Editing a minibinder against a BrnT family toxin

The site on this BrnT family toxin from Moraxellaceae poses a mixed chemical problem. An exposed strand edge offers backbone hydrogen bonds, while the surface around it mingles greasy side chains with polar and charged ones. A binder has to cover the greasy parts without leaving buried polar groups unpaired. All structures and outcomes here are computed, and none is measured.

The target sequence: MDCLELFMIFEWDENKNRSNIQKHKVSFDQAKDIFGVQTTIFVQDEIVDGEQRWKAIGTYNGISYLLVVHTYHSDDGEEYIRIISARKLSTGELTRWLS

The starting binder, 94 residues long: QPSLIKAAFRVGLDGNERFAEVELEFESEDRVTARVRLRDGREAVLRLRRTPDGWVARVVEASPEITAEEARQLEARLEATAELLFAVARAERQ

Backbone model:
Amino acid sequence: MDCLELFMIFEWDENKNRSNIQKHKVSFDQAKDIFGVQTTIFVQDEIVDGEQRWKAIGTYNGISYLLVVHTYHSDDGEEYIRIISARKLSTGELTRWLS
Amino acid sequence: QPSLIKAAFRVGLDGNERFAEVELEFESEDRVTARVRLRDGREAVLRLRRTPDGWVARVVEASPEITAEEARQLEARLEATAELLFAVARAERQ
Repeated sequence: MDCLELFMIFEWDENKNRSNIQKHKVSFDQAKDIFGVQTTIFVQDEIVDGEQRWKAIGTYNGISYLLVVHTYHSDDGEEYIRIISARKLSTGELTRWLS
Repeated sequence: QPSLIKAAFRVGLDGNERFAEVELEFESEDRVTARVRLRDGREAVLRLRRTPDGWVARVVEASPEITAEEARQLEARLEATAELLFAVARAERQ
């Protein structure tokens, strides 16, 4: 039984999505795809305005890895994920973490 | 001094993928203790050891409500994600 994508609700600020596309060439709609990948990892990031941020690191095509800054909360069995920024891992990060 | 890092990973329990929060204690390059908390409050402690064939995980403590199958699912998922998770977590603690 695969219910993963049915239980995740994604949200974001559209102005931030447009800015992220211009700066990083990654849309938040593309970025959300790594949240369904079993090997994606999550590492705690900073607290901003009382809200705990996280980094999701994963890939959807086995070649390009994304780092997605987000927050989450669960409510009534659902996961609400707010995407804040997304980018590809740098060459240095790929070398250090995936070699 | 203790190297404690907060992270999370996905685990399939009873057919549902859930976020599992984990505190990672890096005891050495080859040994990690992972203290897992599930969203329903259940907890487990796993010990991981690096071997030539990859990381091996064993549940050493668990809430009574965690079944043997769920314990195996936790072990398998952590084994599968350990290399990337631990590399990134170590980098972030610096």

In this design, the first lead, the binder's first strand pairs with the target's backbone at Phe42 and Gln44. A binder helix lies across the target's Ile41, Ile57 and Trp97. Each mutant is built on the current lead and compared with it.

Q: What comes of tyrosine in place of Arg10, asparagine in place of Arg77 and isoleucine in place of Val88?

A: The mutant is far inferior by the score. In the lead, Arg10 hydrogen-bonds to the target's Phe35 backbone, Arg77 rests on its Gln38, and Val88 sits among its Ile41, Val43, Ile57 and Trp97. The mutant has no reliable modelled placement, and no single edit can be blamed.

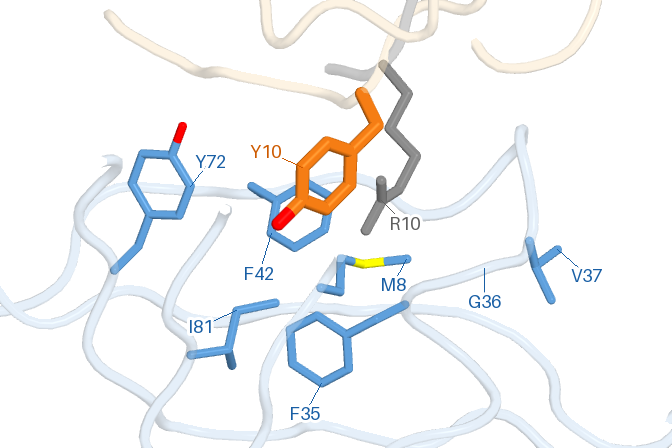
Tyrosine in place of Arg10 near target Phe35 and Phe42, with the old side chain gray, the new one orange and target residues blue. Here and below, any dashes link polar atoms that lie close in one sampled model; a bond that most other predictions lack is treated as absent in the text.

Q: How does isoleucine in place of Ala7 fare?

A: It underperforms in silico. Ala7, on the binder's first strand, touches the target's Val43. With isoleucine the docking becomes uncertain, perhaps because a branch so near the backbone fits poorly here.

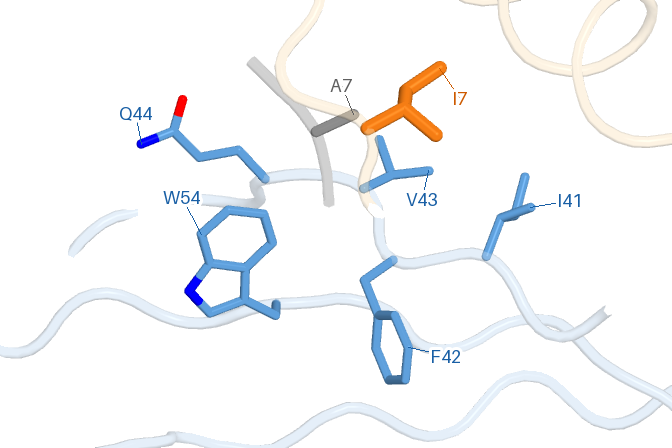
Isoleucine in place of Ala7, beside target Phe42, Val43 and Gln44.

Q: And leucine in place of Ala7?

A: This mutant is superior by the score and becomes the current lead. Leu7 still meets the target's Val43. Elsewhere, binder Phe19 reaches target Trp54 and binder Leu84 reaches target Tyr65, although binder Arg39 loses its hydrogen bond to target Ser74. Leucine branches farther out than isoleucine, which may let it add greasy surface without crowding.

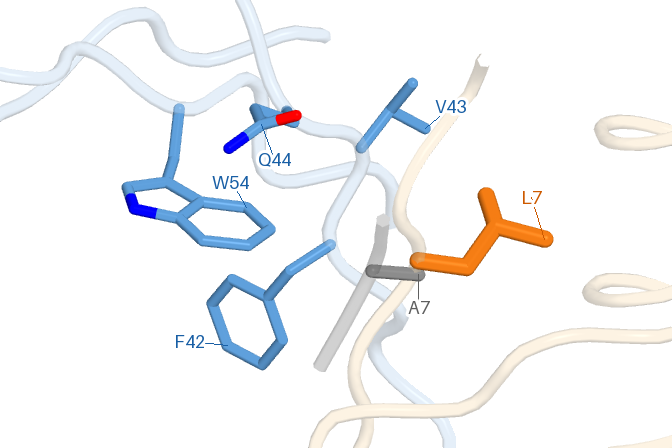
Leucine in place of Ala7, near target Val43 and Trp54.

Q: What about proline in place of Glu17?

A: It underperforms heavily in silico. Glu17, on the binder's second strand, lies against the target's Leu4, whereas the mutant finds no dependable position. Proline removes that long side chain and may also distort the strand.

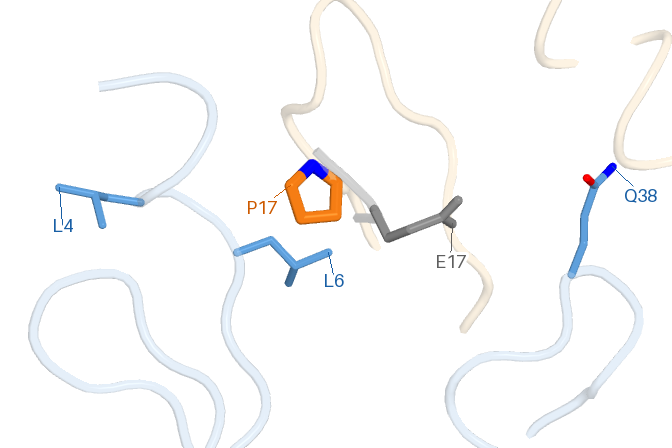
Proline in place of Glu17, near target Leu4 and Gln38.

Q: What does leucine in place of Phe9 do?

A: By the score, the result is far inferior. Either side chain on this first-strand position only grazes the target's Thr40 and Phe42. However, binder Phe19 leaves target Trp54 and binder Arg39 leaves target Tyr72, suggesting that the ring supports the binder's shape.

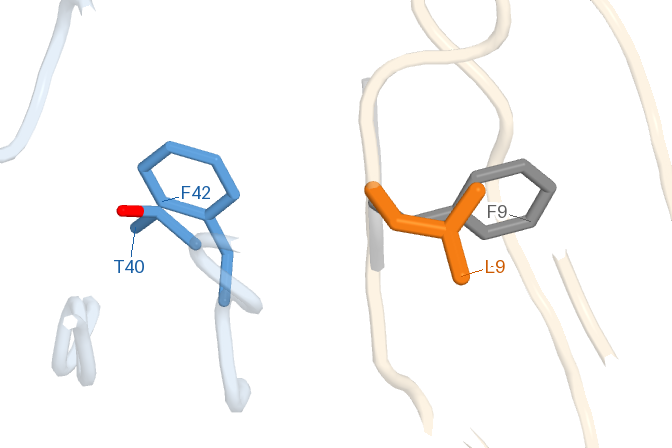
Leucine in place of Phe9, beside target Thr40 and Phe42.

Q: How does serine in place of Glu17 compare?

A: It underperforms by a wide margin in silico. The glutamate's contact with target Leu4 gives way to an unresolved arrangement. Serine keeps a normal backbone, so losing the glutamate side chain may be costly in itself.

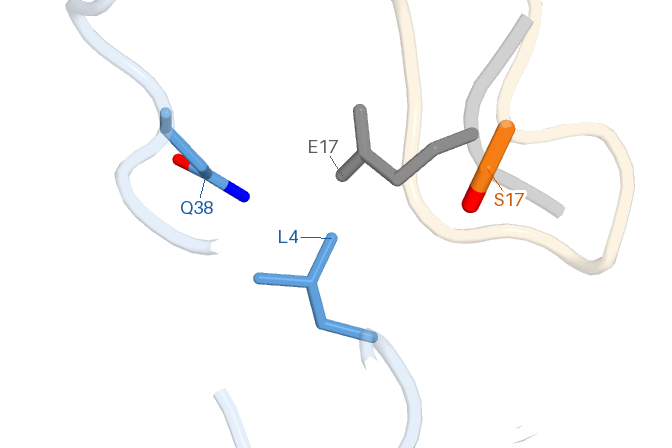
Serine in place of Glu17, near target Leu4 and Gln38.

Q: What follows from tryptophan in place of Arg10, proline in place of Arg77 and glutamine in place of Ala87?

A: The combination is far inferior by the score. The original residues touch the target's Phe42, Gln38 and Trp97, respectively, and the mutant cannot be placed with confidence. Proline can disrupt the helix it joins, but these edits cannot be judged separately.

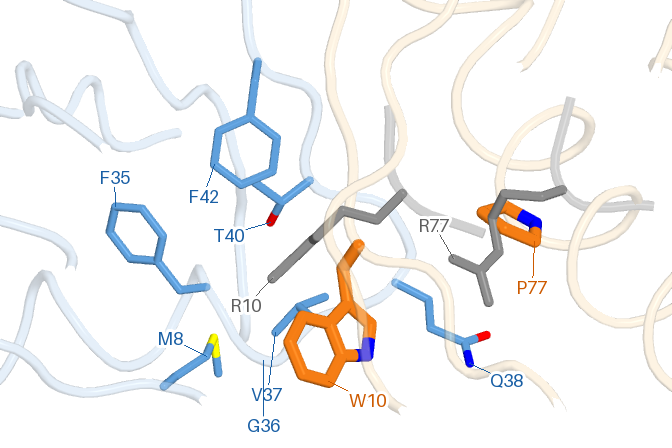
Tryptophan in place of Arg10 and proline in place of Arg77, with target Phe35, Gln38 and Phe42.

Q: What happens with arginine in place of Phe19?

A: The mutant outperforms the lead in silico and replaces it. On the second strand, Phe19 touches the target's Phe42 and Trp54. Arginine keeps Phe42, trades Trp54 for His70 and Tyr72, and hydrogen-bonds to His70. Binder Arg39 meanwhile leaves target Tyr72 and regains target Ser74. A long carbon stem with a polar tip plausibly suits this patch of rings and hydrogen-bonding partners.

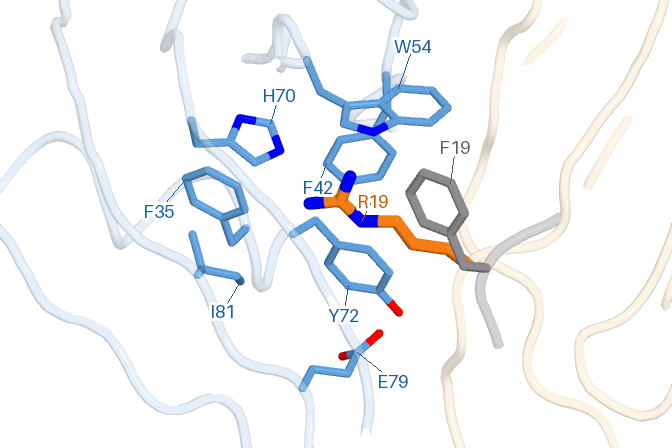
Arginine in place of Phe19, among target Phe42, Trp54, His70 and Tyr72.

Q: How about proline in place of Glu17, valine in place of Thr81 and methionine in place of Leu85?

A: Together they greatly underperform in silico. In this lead, Glu17 and Thr81 only brush the target, while Leu85 on the helix rests against target Ile41. The mutant yields no trustworthy complex. Proline's earlier result makes it a suspect, without clearing the helix edits.

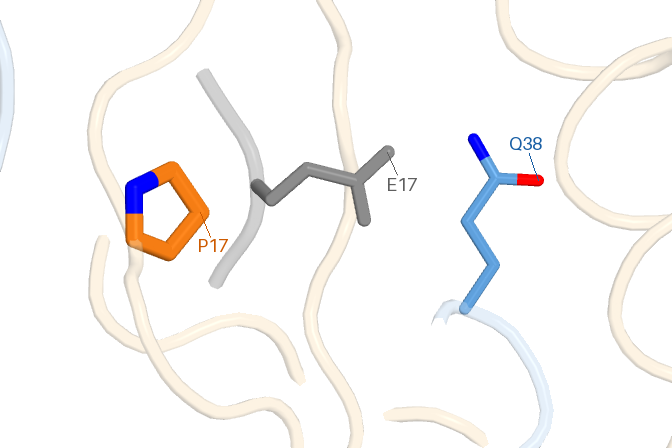
Proline in place of Glu17 near target Gln38, with the mutant laid onto the earlier design's pose.

Q: What results from tryptophan in place of Arg10, glutamine in place of Arg18 and histidine in place of Glu21?

A: This mutant is superior by the score, and all three edits carry forward. Arg10 in the outgoing lead touches only the target's Phe42. Trp10 spreads across its Leu4, Met8, Gln38, Phe42 and Glu79 and hydrogen-bonds to its Phe35 backbone, as a broad ring bearing an NH can.

On the second strand, His21 settles against target Trp54, which Glu21 only skims. Gln18 makes no lasting contact, and Arg18 makes little. Binder Arg19 gains a salt bridge to target Glu79, while binder Arg39 lets go of target Ser74. The credit belongs to the set, since tryptophan also appears in the earlier, far inferior combination.

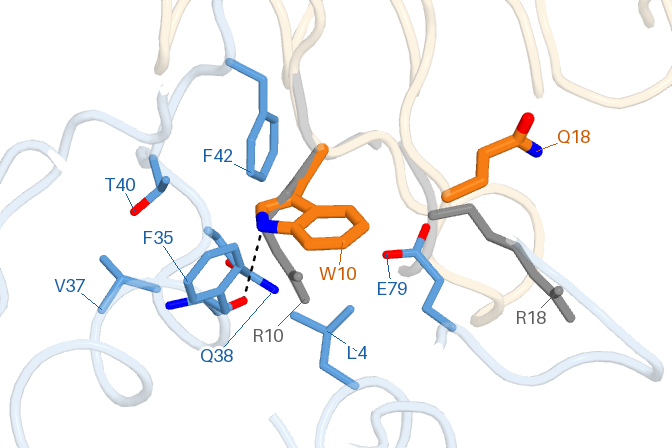
Tryptophan in place of Arg10 and glutamine in place of Arg18, with target Leu4, Phe35, Phe42 and Glu79.

Q: What is the effect of valine in place of Ala8, tyrosine in place of Phe9 and arginine in place of Glu17?

A: The score rates this mutant far inferior. The binder shifts, and Val8 and Lys6 lose their backbone hydrogen bonds to target Phe42 and Gln44. Tyr9 now leans on target Phe42. Arg17 bonds to the target's Phe35 backbone, whereas Glu17 touches its Leu4 and hydrogen-bonds to its Gln38. Broken strand pairing may explain the drop, though the responsible edit is unclear.

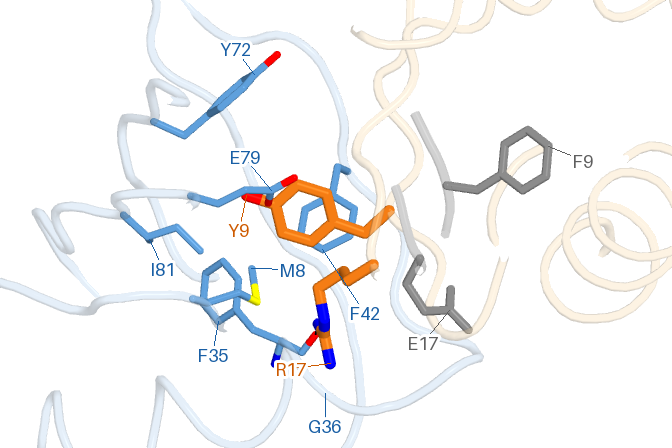
Arginine in place of Glu17 and tyrosine in place of Phe9, near target Phe35 and Phe42.

Q: How does methionine in place of Leu84 do?

A: It is about level by the score, so leucine stays. Both residues reach from the helix to the target's Ile41, Ile57 and Tyr65. Methionine adds target Leu98, but binder Leu7 slips off target Val43. Either greasy side chain seems acceptable.

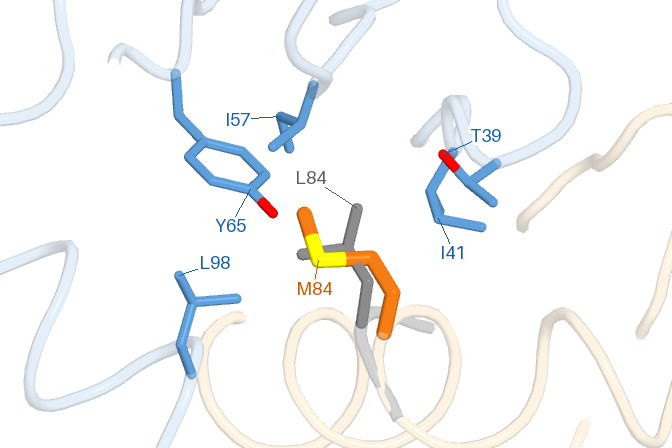
Methionine in place of Leu84, among target Ile41, Ile57, Tyr65 and Leu98.

Q: And valine in place of Thr81, on its own?

A: It underperforms severely in silico. Thr81 lightly touches the target's Gln38, Thr39 and Ile41. Valine presses on Ile41 and the binder moves, costing Ala8 its side-chain contact with target Phe42 and Trp10 its hydrogen bond to target Phe35. Exchanging a hydroxyl for a methyl apparently favors a poorer seating.

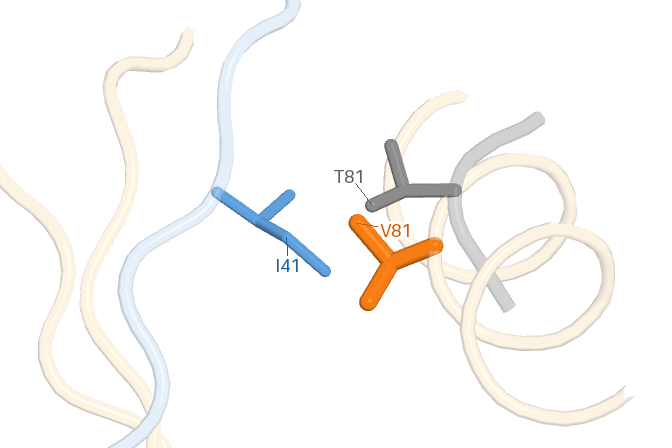
Valine in place of Thr81 beside target Ile41, with the old binder laid onto the new pose.

Q: What comes of asparagine in place of Glu17, phenylalanine in place of Arg19 and leucine in place of Val88?

A: The mutant is far inferior by the score. Asn17 loses target Leu4 and scarcely reaches target Gln38. Phe19 keeps only target Phe42, giving up arginine's hydrogen bond and salt bridge. Leu88 holds target Ile57 but not Ile41 or Trp97. The binder also shifts, pulling Trp10 from target Phe35 and Phe42, so the losses are hard to apportion.

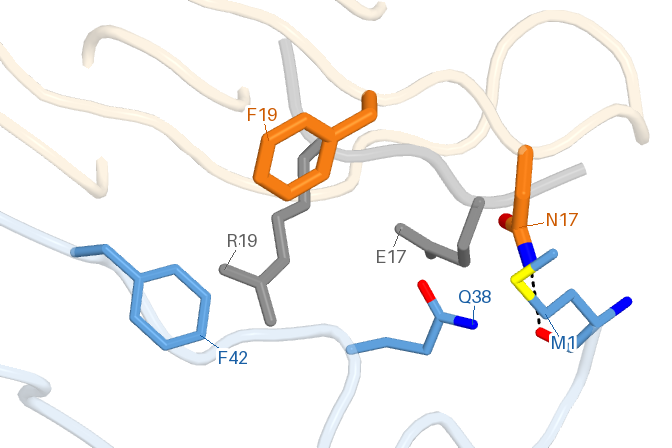
Phenylalanine in place of Arg19 and asparagine in place of Glu17, near target Gln38 and Phe42, with the old binder laid onto the new pose.

Q: What about phenylalanine in place of Val88?

A: In silico, it underperforms. The ring keeps valine's contacts with target Ile41, Ile57 and Trp97 and adds Val43. These contacts do not explain the decline, although the extra bulk may fit awkwardly.

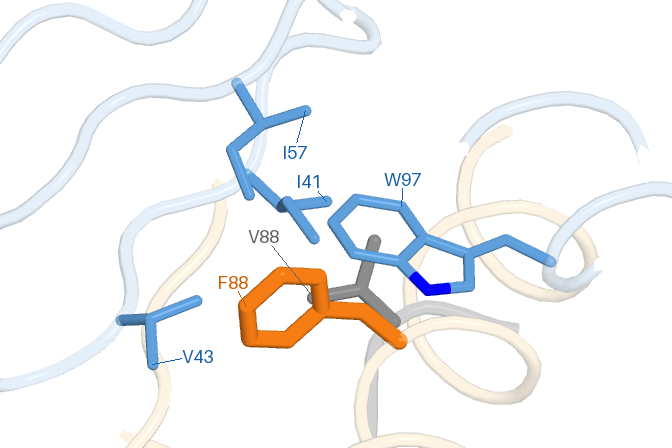
Phenylalanine in place of Val88, among target Ile41, Val43, Ile57 and Trp97.

Q: How does glycine in place of Glu17 fare?

A: It is inferior by the score. Glycine loses the hydrogen bond to target Gln38 and hardly meets target Leu4, while binder Glu92 leaves target Val43. Glutamate's reach again seems useful, though why the drop is milder than serine's on an earlier lead is unclear.

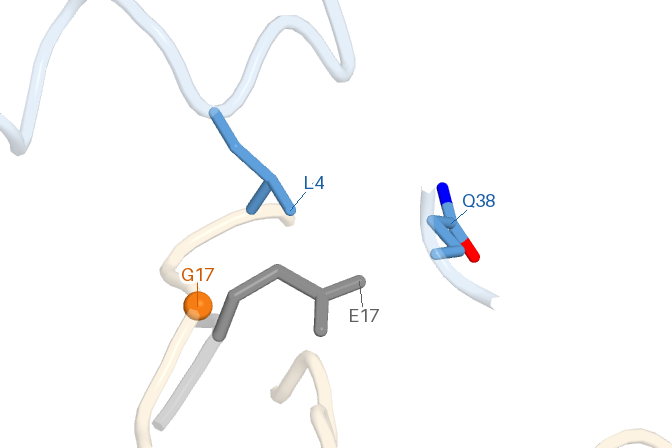
Glycine in place of Glu17, near target Leu4 and Gln38.

The best design overall carries Leu7, Trp10, Gln18, Arg19 and His21. It is far superior to the start by the score, and its interface is predicted with confidence.

Its sequence: QPSLIKLAFWVGLDGNEQRAHVELEFESEDRVTARVRLRDGREAVLRLRRTPDGWVARVVEASPEITAEEARQLEARLEATAELLFAVARAERQ

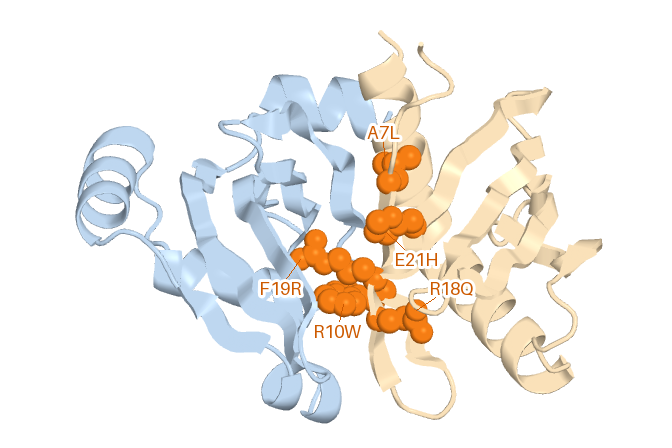
The whole final complex, with the target pale blue, the binder pale orange and side chains that differ from the start as orange spheres.

What does this target want? The predictions favor intact backbone pairing from binder Lys6 and Ala8 to target Gln44 and Phe42, with leucine at binder position 7 beside target Val43. They favor a long, polar-tipped arginine at 19 for target His70, Tyr72 and Glu79, and glutamate at 17 for target Leu4 and Gln38. Aromatic Trp10 across target Phe42 and His21 against target Trp54 are supported as part of a joint change.

On the binder's helix, the predictions favor modest greasy side chains over the target's Ile41, Ile57 and Trp97: leucine or methionine at 84 and valine at 88, alongside the retained Leu85, Ala87 and Ala91. Binder Glu92 keeps a salt bridge to target Lys55. The edits to avoid, by these predictions, are isoleucine at 7, leucine at 9, proline or a short side chain at 17, valine at 81 and a bulky ring at 88.